# Side-chain replacements in a nanobody modeled against ribosomal protein bS20

The starting design is a nanobody (VHH) that sits against a helical surface of bS20, a small ribosomal subunit protein from Bacillota.

Starting design: QVQLQESGGGLVQAGGSLRLSCAASGRTSSIYTMGWFRQAPGKEREFVAAIFWSSGITYDADSVKGRFAISRDNAKNTVYLQMNSLKPEDTAVYYCAARVMSGSASIAEYYQYWGQGTQVTVSS

Target: MANIKSAKKRIRVIDKKTARNRRIKNHLKAVLKNFEAAMAEGNIEVAAEKLHLAEKKLMQAAAKGTISKHAASRKVSRLTKRFNTAKAAK

Co-folded model of the target and the binder:
Amino acid sequence: MANIKSAKKRIRVIDKKTARNRRIKNHLKAVLKNFEAAMAEGNIEVAAEKLHLAEKKLMQAAAKGTISKHAASRKVSRLTKRFNTAKAAK
Amino acid sequence: QVQLQESGGGLVQAGGSLRLSCAASGRTSSIYTMGWFRQAPGKEREFVAAIFWSSGITYDADSVKGRFAISRDNAKNTVYLQMNSLKPEDTAVYYCAARVMSGSASIAEYYQYWGQGTQVTVSS
Repeated sequence: MANIKSAKKRIRVIDKKTARNRRIKNHLKAVLKNFEAAMAEGNIEVAAEKLHLAEKKLMQAAAKGTISKHAASRKVSRLTKRFNTAKAAK
Repeated sequence: QVQLQESGGGLVQAGGSLRLSCAASGRTSSIYTMGWFRQAPGKEREFVAAIFWSSGITYDADSVKGRFAISRDNAKNTVYLQMNSLKPEDTAVYYCAARVMSGSASIAEYYQYWGQGTQVTVSS
């Protein structure tokens, strides 16, 4: 009885975490796509808005364990460097 | 609510430098972007520079690119505008503004809170 109830609770927790991680990854993918589109168009103002949102989503994903803190920091650093180079060239 | 107080304006010769400050108080955690706008006599208010509050990402108007730099001090809830290589065309009232939701960093109508303005006069 207690083992079955604990197993059901654990499965439900795993299912919720998996669904949450998928939503976080999908949102992150969409935000990054929007940033890349703005960069490709040379729209520095929109790219700044999308980069800010991307940083927030990357740090949020790291805080929830969907990606590692190190991976998030490296991605933010790379995106920011590309943005600053594009901003300086305009 | 957010309250903004500018300081640092004044009279300066062309080629000179000035640093404007904007102290934010109240619900500063709600700030998405801080921006500087300016308005010369008889002209429409124009965007100068913006900084995204939490990330520190900046965006500048083409007219001031390379000469002005926006920055912030999170510990003091203060935003700065460092103005170098000043020109008579930079003469204006400079306004600090805060945007509390996403939108456009360069469009004044997206900013909900405004300071009273500080005069900058650049003599030739």

Residues are numbered sequentially along each chain, not by an antibody scheme. All structures and binding effects described here are computed, and none has been tested experimentally.

The binder's CDR2 covers target residues I44, E45, A48, E49, L51, H52 and F83, and CDR1 also reaches H52. CDR3 makes polar contacts with the target's E45 and E49. At the edge, binder T58 hydrogen-bonds to target K87, while framework K65 bonds to the backbone of target K87 and K90. Each mutant is built from, and compared with, the best design so far, called the working design.

## Y32L

Y32L, in CDR1, is predicted to impair binding severely. The original tyrosine rests against target H52, and with leucine the complex cannot be modeled reliably. The shorter, branched side chain probably fails to reproduce the tyrosine's fit against the histidine.

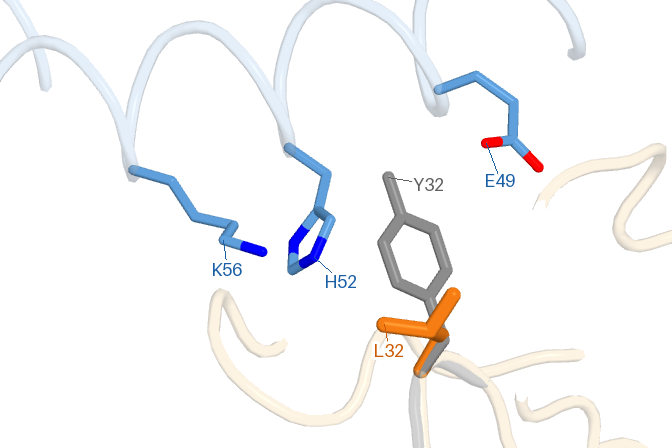
Y32L overlaid on the working design's pose near target E49, H52 and K56, with the old side chain gray, the new one orange and target residues blue. Dashes in these pictures mark polar contacts in a single prediction; some don't hold up in repeat predictions, and the text doesn't count them.

## G103F

G103F, in CDR3, gives a large predicted loss. The glycine only grazes target E49, and the mutant has no well-defined binding mode. A phenyl ring may crowd the loop, or the backbone may need glycine's flexibility.

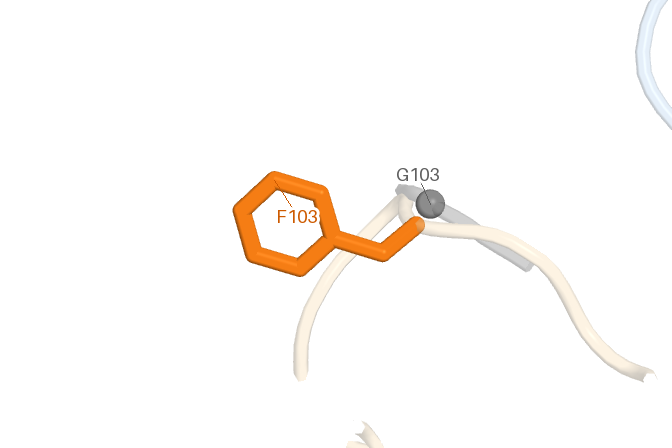
G103F, with no target residue close enough to be drawn.

## Y32R, A105L and A108E

Together, Y32R, A105L and A108E are expected to reduce affinity. Binder R32 trades the tyrosine's contact with target H52 for a salt bridge to E49. In CDR3, L105 keeps a backbone hydrogen bond to target E45 and adds packing against it, while position 108 makes no lasting contact before or after. This mutant alone cannot show which replacement is responsible.

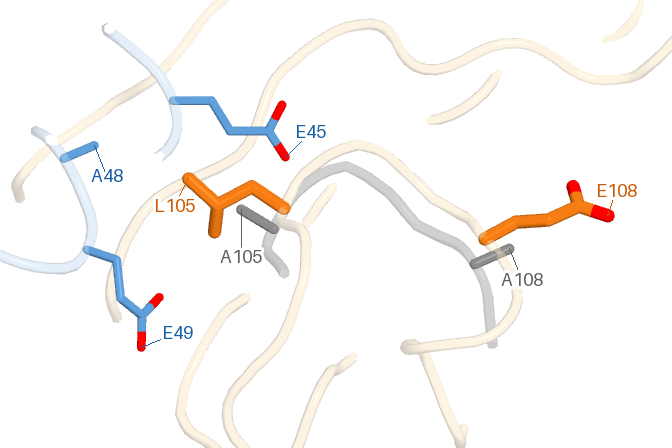
A105L and A108E, shown with target E45, A48 and E49.

## S54A, S55T and R99K

The combination of S54A, S55T and R99K is predicted to be very harmful. In the working design, CDR2's S54 brushes target H52, S55 hydrogen-bonds to it, and CDR3's R99 forms a salt bridge with target E49. The mutant cannot be placed with confidence. Although each replacement is conservative, threonine's extra methyl or lysine's shorter reach could disturb these polar contacts.

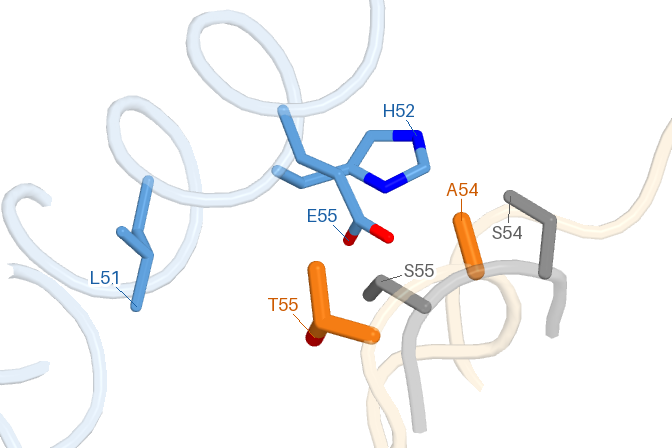
S55T and S54A, shown with target L51, H52 and E55.

## G103Y

With G103Y, affinity is expected to fall sharply. The glycine's light contact with target E49 gives way to an uncertain complex, as it does with phenylalanine. Adding a hydroxyl brings no rescue, which suggests that this CDR3 position tolerates aromatic bulk poorly.

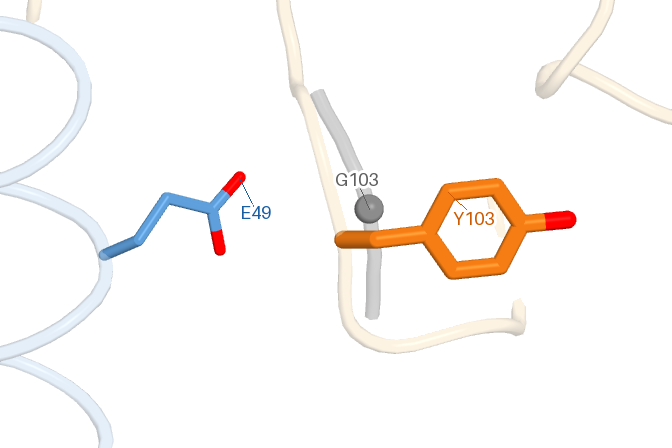
G103Y, shown with target E49.

## F52P

F52P, in CDR2, brings a large predicted loss. The phenylalanine lies across target A48, E49 and H52 at the center of the site, and the proline mutant has no dependable placement. Proline removes that broad surface and may also distort the binder's backbone.

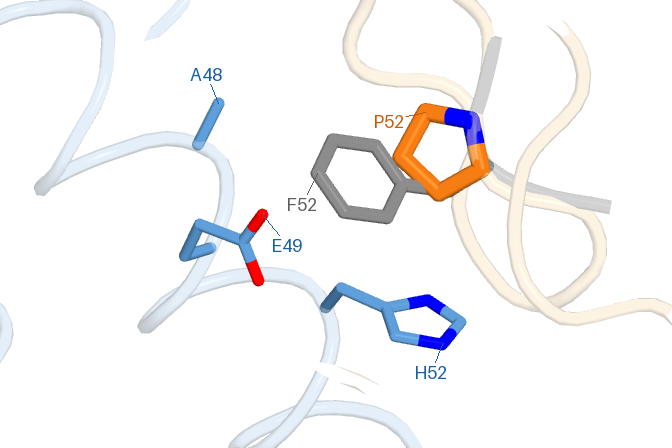
F52P overlaid on the working design's pose, with target A48, E49 and H52.

## A105L

A105L alone is predicted to improve binding. Leucine preserves alanine's backbone hydrogen bond to target E45 and also lies against that residue, plausibly covering the nonpolar stem of the glutamate. The earlier triple mutant's loss therefore probably comes from Y32R, A108E or their combination. A105L enters the working design.

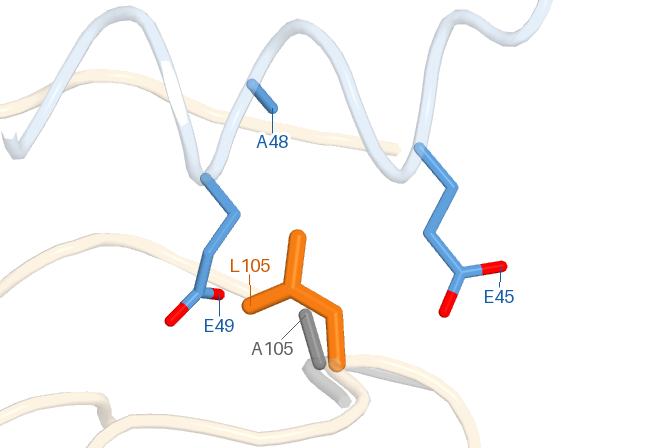
A105L, shown with target E45, A48 and E49.

## M34V, S54T and G56V

Adding M34V, S54T and G56V yields a predicted gain. Position 34 in CDR1 still makes no lasting target contact, and T54 skims target H52 as serine does. V56 gains a marginal contact with target T80, and the unchanged binder S55 switches its hydrogen bond from target H52 to E55. The β-branched residues may subtly reshape CDR2, but no single replacement can be credited. All three are carried forward.

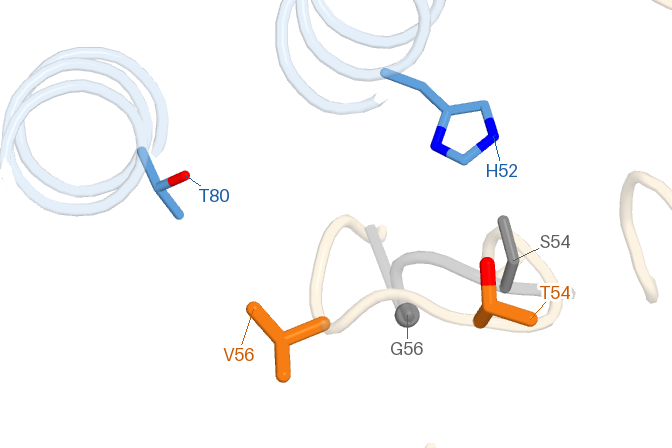
S54T and G56V, shown with target H52 and T80.

## Y32W, S55M and G103S

Y32W, S55M and G103S are jointly predicted to impair binding. Binder W32 keeps contact with target H52, extends to L53 and K56, and hydrogen-bonds to E49. M55 lies against target H52 and E55 but gives up serine's hydrogen bond to E55. S103 retains the backbone bond to target E49 that glycine makes in the working design.

Elsewhere, binder T54 and S102 gain hydrogen bonds to target K56 and E49, respectively, while L105 loses its backbone bond to E45. The new contacts apparently do not compensate for the lost ones.

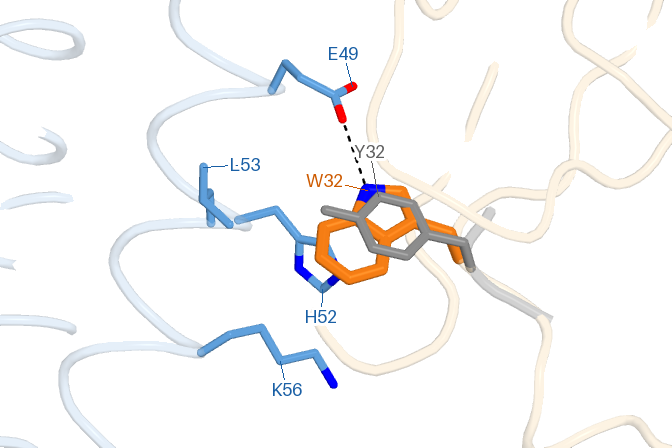
Y32W, shown with target E49, H52, L53 and K56.

## R99V

R99V is expected to reduce affinity greatly. Short and uncharged, valine cannot replace arginine's salt bridge to target E49 and makes no stable target contact. Binder G103 also loses its backbone bond to E49, so the arginine may help hold CDR3 against this glutamate.

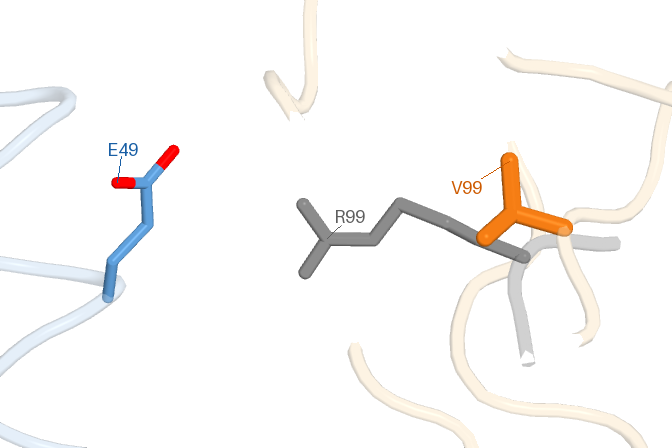
R99V, shown with target E49.

## I57R, L105F and S106Y

For I57R, L105F and S106Y, the predicted loss is severe. In the working design, CDR2's I57 nestles among target A48, L51, H52 and F83, while L105 and S106 hydrogen-bond to target E45. No reliable complex emerges for the mutant. A charge in the largely nonpolar patch and extra bulk beside E45 are both plausible causes.

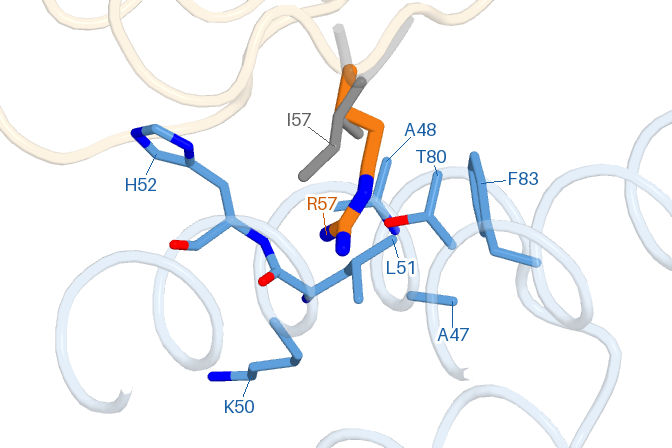
I57R overlaid on the working design's pose, with nearby target residues including A48, L51, H52 and F83.

## I57V

I57V is predicted to be harmful. Valine still meets target A48, L51 and F83 but no longer reaches H52, and binder S55 shifts its hydrogen bond from target E55 back to H52. Isoleucine's extra carbon appears to help fill this patch.

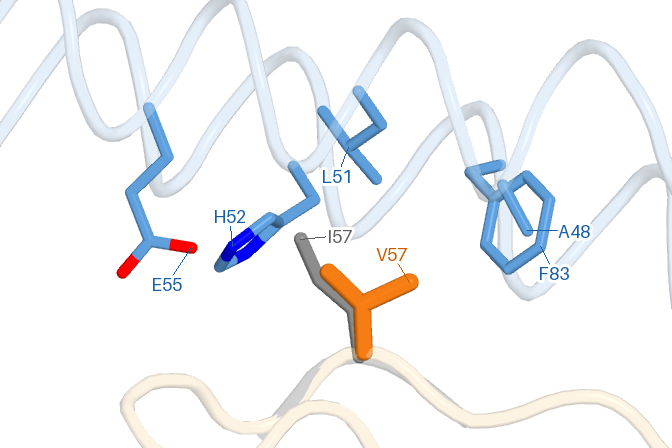
I57V, shown with target A48, L51, H52, E55 and F83.

## Y59P

Y59P, in CDR2, is predicted to impair binding strongly. The tyrosine covers target I44 and E45, whereas the proline mutant's position on the target is uncertain. Loss of that cover, strain in the binder's backbone, or both could be responsible.

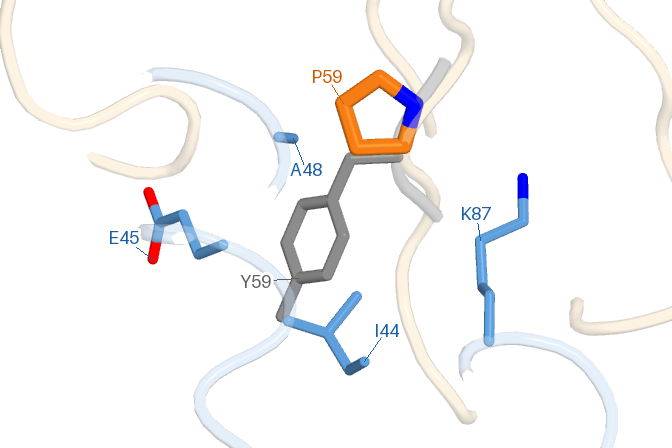
Y59P, shown with target I44, E45, A48 and K87.

## Y32N, F52D and S102T

Combining Y32N, F52D and S102T is expected to weaken affinity markedly. The working design holds both aromatic rings against target H52, with S102 lightly touching target E49, but the mutant has no credible binding mode. Removing both rings and placing an aspartate near E49 are the likeliest explanations, though the effects cannot be separated.

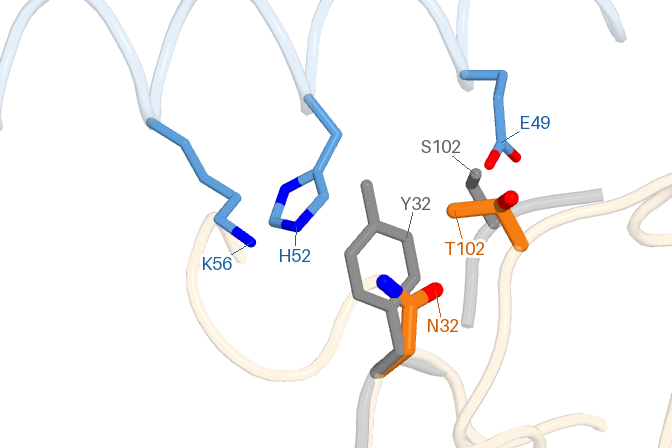
S102T and Y32N overlaid on the working design's pose, with target E49, H52 and K56.

## F52S

F52S is predicted to be very harmful. Serine is too small to span target A48, E49 and H52, and the complex again becomes uncertain. Because serine lacks proline's backbone constraint and aspartate's charge, loss of the ring is the simplest explanation shared by the mutants at this position.

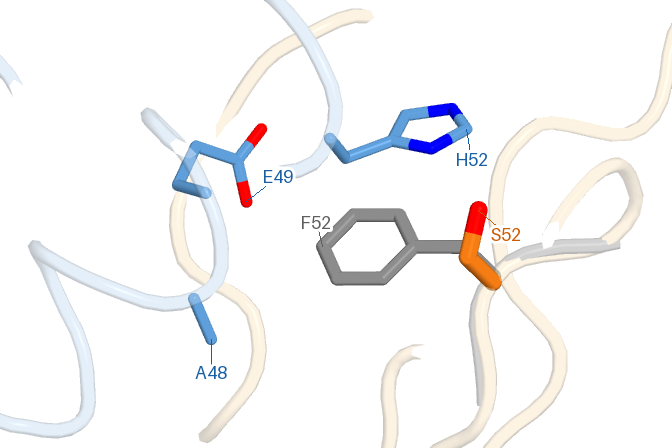
F52S overlaid on the working design's pose, with target A48, E49 and H52.

## T54S, Y59L and R99P

T54S, Y59L and R99P together produce a large predicted loss. The faint contact of binder position 54 moves from target H52 to E55, and L59 preserves tyrosine's contacts with target I44 and E45. P99 forfeits the salt bridge to target E49, and binder G103's backbone bond to E49 disappears too. The resemblance to R99V points to the missing arginine, without clearing the other replacements.

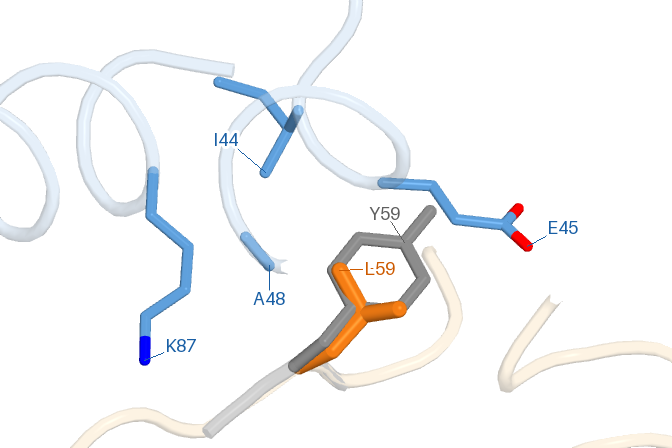
Y59L, shown with target I44, E45, A48 and K87.

## I57E, S102K and L105K

The set I57E, S102K and L105K is expected to reduce affinity drastically. It puts charges where the working design meets the target's nonpolar patch (I57), grazes E49 (S102) and covers E45 (L105). Lysines might seem to suit those glutamates, yet the mutant cannot be positioned reliably. Burying a carboxylate near target L51 and F83 may outweigh any such attraction.

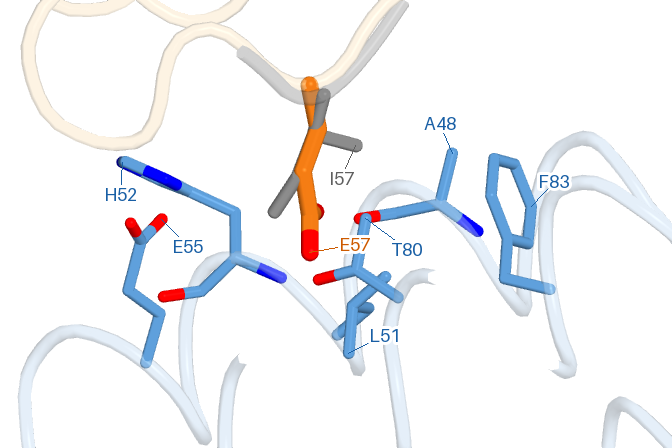
I57E overlaid on the working design's pose, with target A48, L51, H52, E55, T80 and F83.

## The final design

The best design overall carries M34V, S54T, G56V and A105L. It is predicted to bind far better than the starting design, and its interface is modeled with confidence.

Final design: QVQLQESGGGLVQAGGSLRLSCAASGRTSSIYTVGWFRQAPGKEREFVAAIFWTSVITYDADSVKGRFAISRDNAKNTVYLQMNSLKPEDTAVYYCAARVMSGSLSIAEYYQYWGQGTQVTVSS

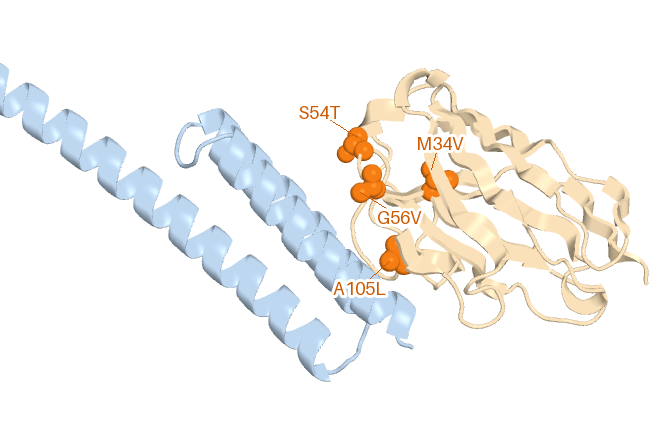
The whole final complex, with the target pale blue, the binder pale orange and side chains that differ from the start as orange spheres.

## What the predictions favor

The predictions favor close-fitting aromatic and nonpolar side chains over the target's helical face. These are binder F52 across target A48, E49 and H52, Y32 against H52, I57 in the patch by L51 and F83, and Y59 over I44 and E45.

The target's glutamates call for precisely placed polar partners. E49 pairs with binder R99 and the backbone of G103, and E55 with S55. E45 takes hydrogen bonds from binder residues 104 to 106, with leucine preferred to alanine at 105. V34, T54 and V56 are favored as a group. Binder T58 and K65 keep their contacts near target K87, although their importance is untested.

The changes to avoid are shrinking F52 or I57, leucine at 32, proline at 52 or 59, aromatic rings at 103 and removal of R99. Charge at 57 also looks unfavorable, though it appears only alongside other replacements.